The starting design was a 72-residue helical minibinder directed against a maleylpyruvate isomerase family mycothiol-dependent enzyme from Actinoallomurus. All structures and binding effects described here were predicted by computation, and none was measured in the laboratory.

Target sequence: MEPSDFLARLRAESAHIAAFAADRDLGAPVPTCPGMNVGDLVRHLGSVYLAVIDWVHAQSRPDDWDRTPPDGDVIRWFRACAAELHDELSRRPVDEPCDTWSPDDRTIGFWWRRMAHETTVHRVDVEAAYGPIGPVDAEFAADGADEVLSLYLVRRFGRRDRGRPAAVRTVGVAAGSRVWRVTIGPASAEVISELPDDADAVVIGDPVPVYLWLWGRRGDDAVRVRGDRAAADDLRAALAAATD

Starting binder sequence: LKEKKGPYTEEENQEGIDEFERLLNAAADTKTDVELKAMLFDFIAKFPALSKSTKKRLWQILLEVLEEKAKQ

Folding the sequences together gives this model.
Amino acid sequence: MEPSDFLARLRAESAHIAAFAADRDLGAPVPTCPGMNVGDLVRHLGSVYLAVIDWVHAQSRPDDWDRTPPDGDVIRWFRACAAELHDELSRRPVDEPCDTWSPDDRTIGFWWRRMAHETTVHRVDVEAAYGPIGPVDAEFAADGADEVLSLYLVRRFGRRDRGRPAAVRTVGVAAGSRVWRVTIGPASAEVISELPDDADAVVIGDPVPVYLWLWGRRGDDAVRVRGDRAAADDLRAALAAATD
Amino acid sequence: LKEKKGPYTEEENQEGIDEFERLLNAAADTKTDVELKAMLFDFIAKFPALSKSTKKRLWQILLEVLEEKAKQ
């Protein structure tokens, strides 16, 4: 993935969400986000966009992640949030120093990638409220599998003391031509882009099914699990906690 | 290739490569990409004493076959 592909994806996915939801019942429950309807999810995503804008401006994490549309038209408000985010991110060089929540990537390019995946996962959530989901680009999905493993799992491991296995597990993930060796234990997670030749289990699939499985948006029928199913279940639980 | 717990010789590692290539070529036209990847991980699990470099070579061979399949 080239860095500019993330900005293009962000623009396309946010525009798609707005157009897709505009003529539909916003009260529809989102099956992949229990307790939320589509209106709630669109409001959440718009709030995330405004919070990221504030983070970039202030160079520090904002306190307010729950924003209210001023006129009650959540779709129009979301379109405005998306436009403002795209303007904020696109006018800066990808390598511009910027505060983030990753110790490994302190550039504006972190927000390009993070917002592209945030928007795409929630596009899937919006579509799932009404029927089948639309396509996700395979190369983008493979990058998203790397992001959720290398960033979310590792940096948000064991949030609220959840998703910690009782014993060390080594779980392989194979998505398209990409492989990861994931080690999760009671205290921490480690992810390495290596062939998982010693794993307790390996989760295998095409890039999009694996990406969505890692995000909890597809069930076990999306992937093939080899070896110890309980180890794969432990990985899924750790990711659910890390992405919560 | 004969299953064993100790390290394979260079010749035995090459035998493992040759055996996997034969299995892969026999299956490539009838199996999905996911099924072919599962064959690799089944093979590695059956012969865990193969060297790391040999296992990486098996993965590379699989990727080459999958790439060639996609062109057809």
């Amino acid at each position: 993935m080239e860095p500019s592909d993330f900005l293009a994806r962000l623009r396309a996915e946010s525009a798609h969400i707005a157009a897709f939801a505009a003529d539909r019942d916003l009260g529809a429950p989102v099956p992949t986000c229990p307790g939320m309807n589509v209106g709630d999810l669109v409001r959440h995503l718009g709030s995330v966009y405004l919070a990221v804008i504030d983070w970039v401006h202030a160079q520090s994490r904002p306190d307010d992640w729950d924003r209210t549309p001023p006129d009650g038209d959540v779709i129009r408000w979301f379109r405005a949030c998306a436009a403002e985010l795209h303007d904020e991110l696109s006018r800066r060089p990808v390598d511009e120093p910027c505060d983030t929540w990753s110790p490994d990537d302190r550039t504006i390019g972190f927000w390009w990638r993070r917002m592209a995946h945030e928007t795409t996962v929630h596009r899937v959530d919006v579509e799932a409220a009404y029927g089948p989901i639309g396509p996700v680009d395979a190369e983008f999905a493979a990058d998203g599998a790397d992001e959720v493993l290398s960033l979310y799992l590792v940096r948000r491991f064991g949030r609220r003391d959840r998703g910690r296995p009782a014993a060390v597990r080594t779980v392989g993930v194979a998505a398209g031509s990409r492989v990861w060796r994931v080690t999760i234990g009671p205290a921490s997670a480690e992810v390495i882009s290596e062939l998982p030749d010693d794993a307790d289990a390996v989760v295998i699939g095409d890039p999009v099914p694996v990406y969505l499985w890692l995000w909890g948006r597809r069930g076990d029928d999306a992937v093939r699990v080899r070896g110890d199913r309980a180890a794969a279940d432990d990985l899924r639980a750790a990711l659910a906690a890390a992405t919560d | 290739l004969k299953e064993k717990k100790g390290p394979y010789t260079e010749e035995e590692n090459q035998e493992g490569i040759d055996e996997f290539e034969r299995l892969l070529n026999a299956a490539a036209d009838t199996k999905t990409d996911v099924e072919l990847k599962a064959m690799l991980f089944d093979f590695i699990a059956k012969f865990p004493a193969l060297s790391k470099s040999t296992k990486k070579r098996l993965w590379q061979i699989l990727l080459e076959v999958l790439e060639e399949k996609a062109k057809q």

The binder rested its second and third helices against a group of target strands and their adjoining loops. On helix 2, F41 lay among target residues A174, L195, P196, V202 and I204. Binder V34, K37 and A38 lined the neighbouring surface, with K37 hydrogen-bonded to the backbone of target G176. Binder D42 formed a salt bridge with target R226, and I44 leaned against target D197. On helix 3, K52 and K55 both paired with D197, W59 covered target S177, V179 and L195, and L63 also met S177.

Each round made two replacements in the binder and compared the variant with the parent, the leading design at that point.

## Round 1: V34Y and K52N

Under V34Y and K52N, predicted affinity for the target fell sharply. The variant could not be placed reliably, so its contacts were unknown. In the parent, V34 sat against target I204, G205 and R224, where tyrosine may have been too bulky, and neutral asparagine could not reproduce the salt bridge from K52 to target D197. Either change could have been responsible, and neither was kept.

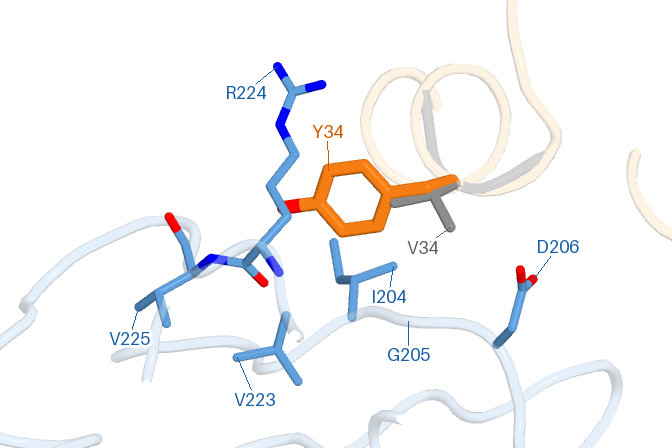
V34Y overlaid on the parent's pose near target I204, G205 and R224, with the old side chain in gray, the new one in orange and target residues in blue. These views use one predicted model apiece and draw its polar contacts as dashes; the discussion ignores those that don't recur across predictions.

## Round 2: K52R and L63S

K52R with L63S amounted to a major predicted setback. Again, no dependable binding arrangement emerged. Arginine retained the positive charge facing target D197 but differed from lysine in reach and shape, while serine removed most of the side chain that had met target S177. Their effects could not be separated, and the parent was retained.

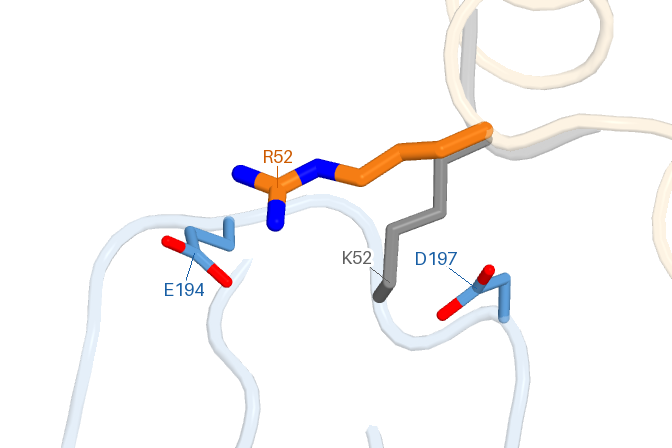
K52R overlaid on the parent's pose beside target E194 and D197.

## Round 3: E35D and L66M

In the model, E35D with L66M seemed to help binding. E35 had only grazed target R224, whereas D35 formed a salt bridge with it, suggesting that the shorter acid held its charge in a better position. M66 brushed target G176 and S177, where leucine had made no lasting contact. Binder K37 also gained a hydrogen bond to the backbone of target G205, although its side chain eased away from G176 and binder A38 drew back from R224. This variant became the parent.

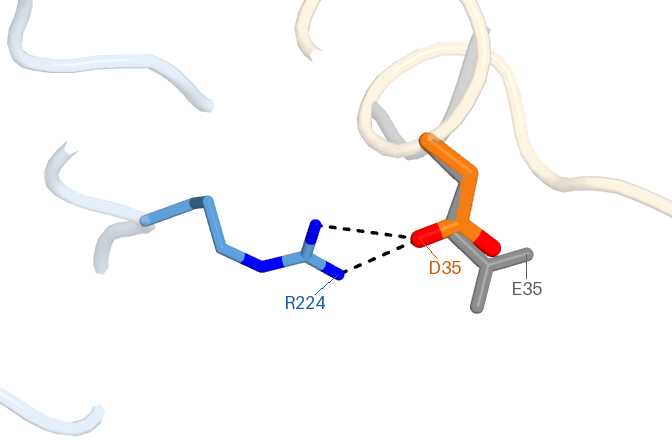
E35D beside target R224.

## Round 4: N25R and D35E

The N25R/D35E variant's predicted grip on the target was looser than the parent's. Restoring glutamate reduced the salt bridge with target R224 to a glancing contact, though binder A38 settled against R224 again. Position 25, on helix 1, stayed clear of the target with either residue. Together with round 3, this supported a preference for aspartate at 35, although an indirect effect of N25R remained possible. Both replacements were dropped.

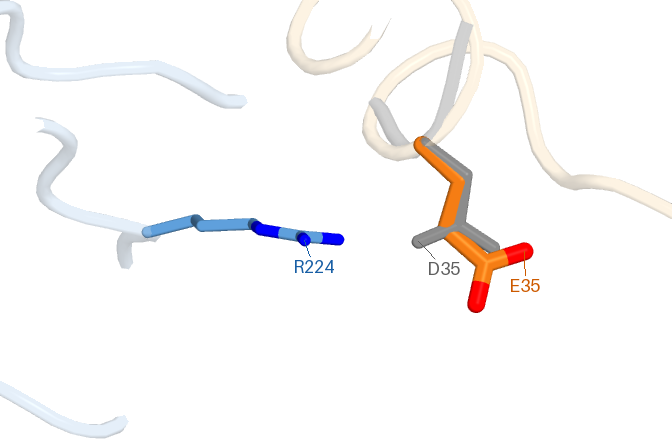
D35E beside target R224.

## Round 5: A38D and K56I

With A38D and K56I, the binder's engagement with the target was expected to be severely impaired. A38 had made only marginal contact with target I204, R224 and R226, and D38 formed salt bridges with both arginines. However, binder K37 lost its hydrogen bond to target G205, while position 56 skimmed target L195 both before and after. The cost of stripping water from an acid wedged between binder D35 and D42 may have outweighed the new pairings, though losing K56 could also have mattered. The parent was unchanged.

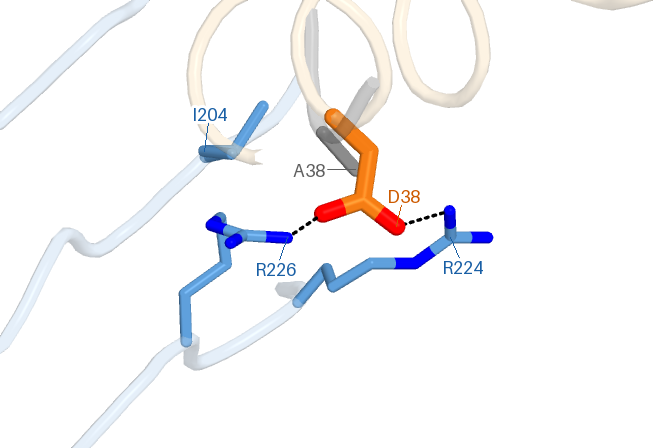
A38D near target I204, R224 and R226.

## Round 6: A38V and S53A

Under A38V and S53A, computed affinity rose. Valine made firm contact with target I204, R224 and R226, which alanine had scarcely reached, while binder V34 gave up its contact with R224. A small branched side chain plausibly filled the space against the isoleucine and the nonpolar stems of the arginines. Position 53 had no sustained target contact, although alanine may have favored its helix. Both replacements passed into the new parent.

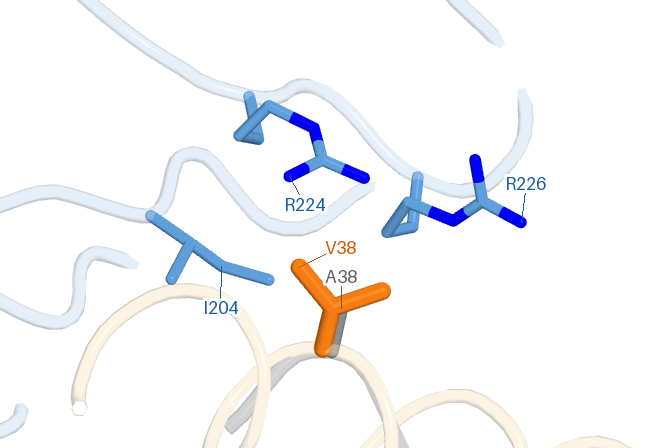
A38V near target I204, R224 and R226.

## Round 7: V38A and F41H

The prediction for V38A with F41H was a severe setback. No trustworthy complex was obtained. Alanine at 38 had been compatible with a defined pose in earlier parents, so suspicion fell mainly on F41H, which substituted a smaller, polar ring for one that had occupied a largely hydrophobic patch of the target. The variant was discarded.

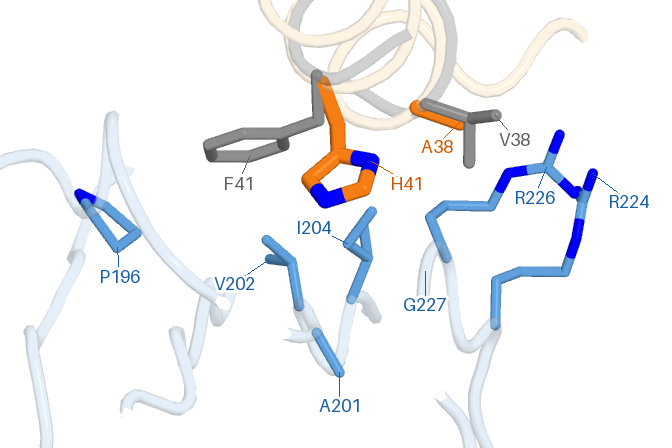
F41H and V38A overlaid on the parent's pose near target P196, V202, I204, R224 and R226.

## Round 8: I44L and L63I

I44L with L63I appeared roughly neutral for predicted binding. L44 kept the contact with target D197 and added one with L195, whereas I63 reached target S177 less well than leucine had. These swaps between hydrophobic isomers may have offset each other, or each may have mattered little. The parent stayed in place.

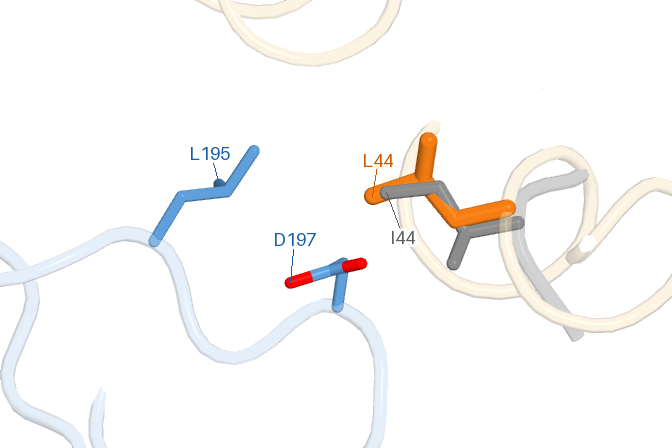
I44L beside target L195 and D197.

## Round 9: V34A and K52R

The modelled grip of the V34A/K52R variant was far looser than the parent's. Its position on the target was uncertain. Alanine shortened the side chain that had rested on target G205, and arginine again replaced a lysine paired with target D197. The recurrence of K52R in a heavy loss suggested that charge alone was insufficient there, but both of its partner replacements had also altered interface residues. Neither change was adopted.

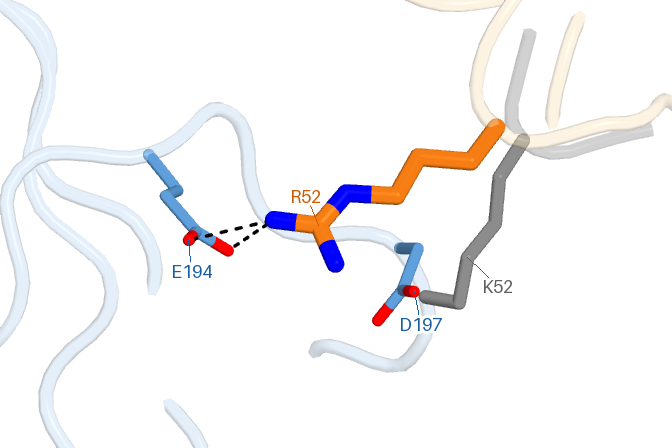
K52R beside target E194 and D197.

## Round 10: I44R and W59Y

On taking I44R and W59Y, the binder was predicted to engage the target much more poorly. Y59 retained target L195 but lost the contacts that the larger tryptophan had made with S177 and V179. R44 met L195 and hydrogen-bonded to the backbone of target P196, leaving the contact isoleucine had made with D197. Binder K52 and K55 both lost their salt bridges to D197, with K55 turning to target D198. A third positive side chain may have disturbed this cluster, compounding the reduced aromatic coverage. The parent was kept.

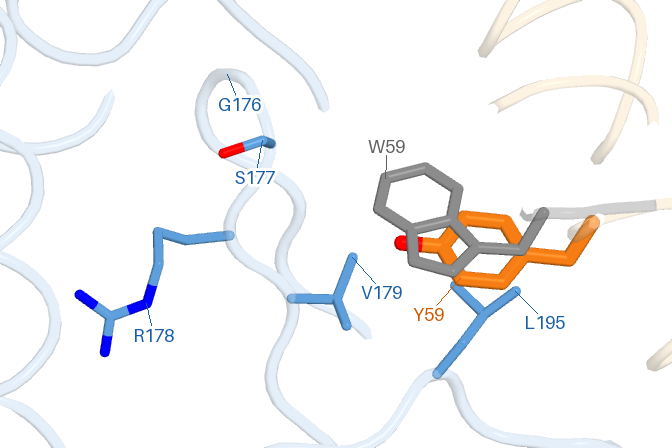
W59Y near target S177, V179 and L195.

## Round 11: D42T and K55V

Under D42T and K55V, expected affinity dropped steeply. The model settled on no reliable placement. Both replacements removed a charged partner, D42 for target R226 and K55 for target D197, and both introduced β-branched residues that generally suit helices less well. Their individual costs were unresolved, and neither was carried forward.

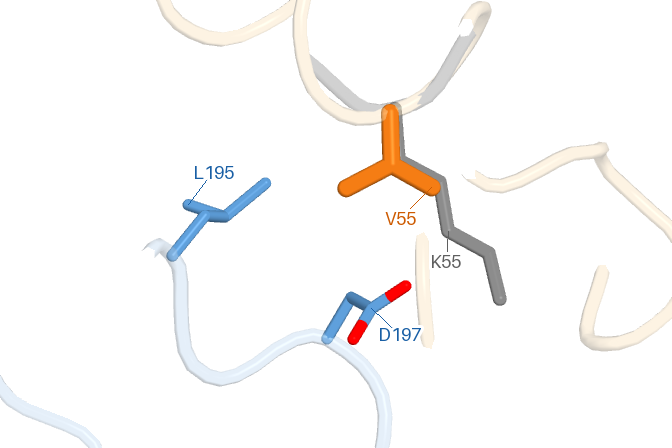
K55V overlaid on the parent's pose beside target L195 and D197.

## Round 12: L24M and A53S

Overall, L24M with A53S was a neutral change in the prediction. Neither position made persistent contact with the target. Elsewhere, binder V34 gained contact with target D206 and M66 with target S177, while K37 lost its hydrogen bond to target G205. That serine could return at 53 with little effect pointed to A38V as the likelier source of the gain in round 6. The parent was not replaced.

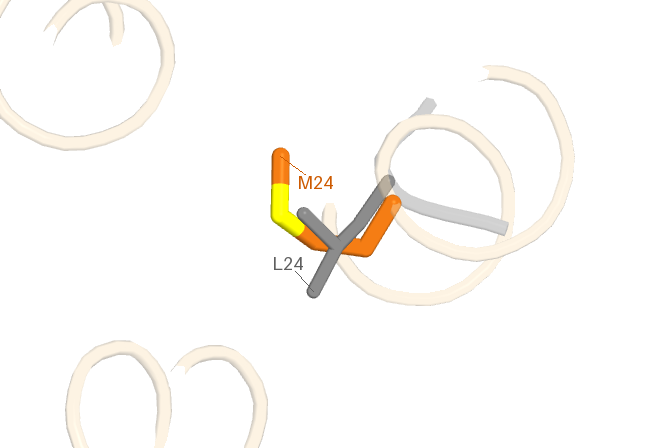
L24M, with no target residue close enough to be drawn.

## Round 13: K37E and V38E

K37E with V38E seemed to hurt modelled binding badly. The binder shifted, and E37 formed salt bridges with target R224 and R226 in place of lysine's hydrogen bonds to the G176 and G205 backbone. E38 only brushed R226, losing valine's snug fit. Binder F41 moved toward R226 and away from target A174 and P196, W59 met target I204, and V34 left G205. As in round 5, extra pairings with the arginines apparently did not compensate for what was lost. The variant was set aside.

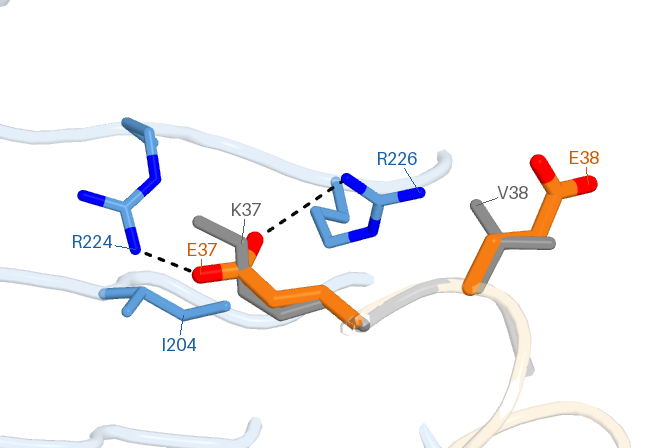
K37E and V38E near target I204, R224 and R226, with the old binder overlaid on the new pose.

## Round 14: L40A and K52V

The L40A/K52V variant was computed to hold the target much more loosely. Valine could not form lysine's salt bridge with target D197 and hardly reached that residue. Binder K37 also lost its hydrogen bond to target G205, and W59 lost contact with target S177. Position 40 made no regular target contact, but trimming it may have weakened the binder's own core. Both replacements were rejected.

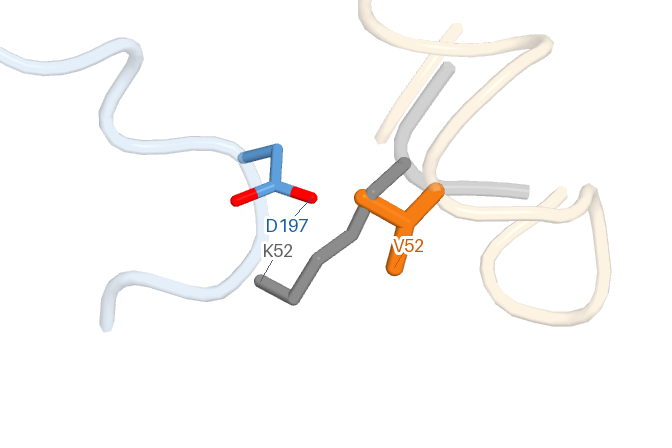
K52V beside target D197.

## Round 15: D42E and M66F

With D42E and M66F, engagement with the target was predicted to be impaired. E42 still lay against target R226 but no longer formed the salt bridge. F66 grazed only target G176, where methionine had also skimmed S177. As at position 35, the longer acid appeared to place its charge less well, though M66F may have contributed. The parent was retained.

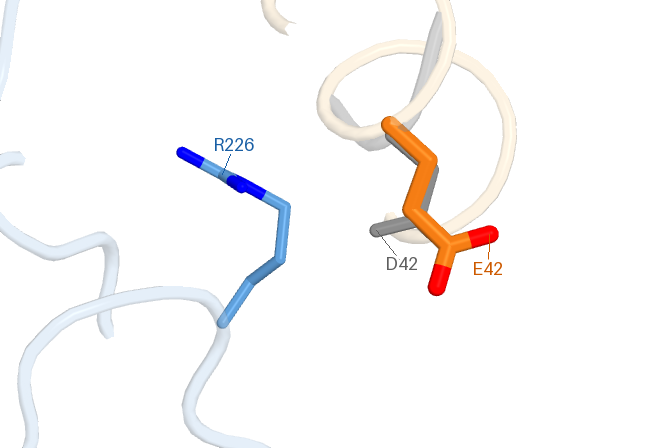
D42E beside target R226.

## Final design and target preferences

The best design came from round 6 and carried E35D, A38V, S53A and L66M. It was predicted to bind far better than the starting design, with a confidently modelled interface.

Final binder sequence: LKEKKGPYTEEENQEGIDEFERLLNAAADTKTDVDLKVMLFDFIAKFPALSKATKKRLWQILLEVMEEKAKQ

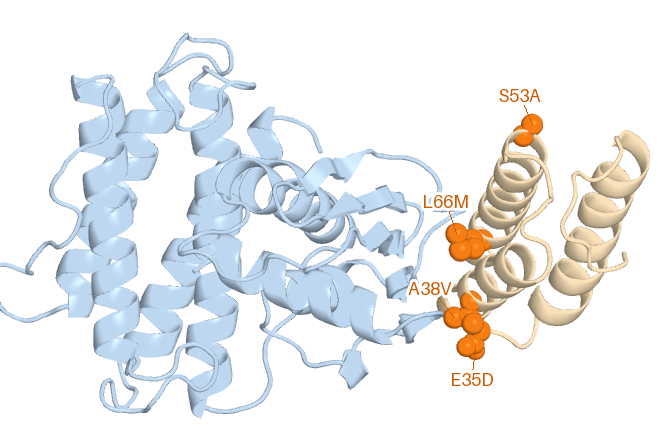
The final complex, with the target in pale blue, the binder in pale orange and side chains that differ from the start as orange spheres.

Although replacements were always tested in pairs, the predictions favored a consistent pattern. Large aromatic residues covered the hydrophobic surface, with binder F41 among target A174, L195, P196, V202 and I204, and W59 across S177, V179 and L195. Compact nonpolar side chains suited 34 and 38, with valine preferred at both. Aspartates at 35 and 42 paired with target R224 and R226, lysines at 52 and 55 paired with D197, and K37 bonded to the G176 and G205 backbone. Positions 44 and 63 tolerated a joint exchange of leucine and isoleucine.

The predictions argued against acids at 37 or 38, longer acids at 35 or 42, smaller or more polar rings at 41 or 59, and an added positive charge at 44. Every variant that replaced K52 fared much worse, even when the charge was conserved. Above all, the models favored charged groups of the right reach around an undisturbed nonpolar center over simply adding salt bridges.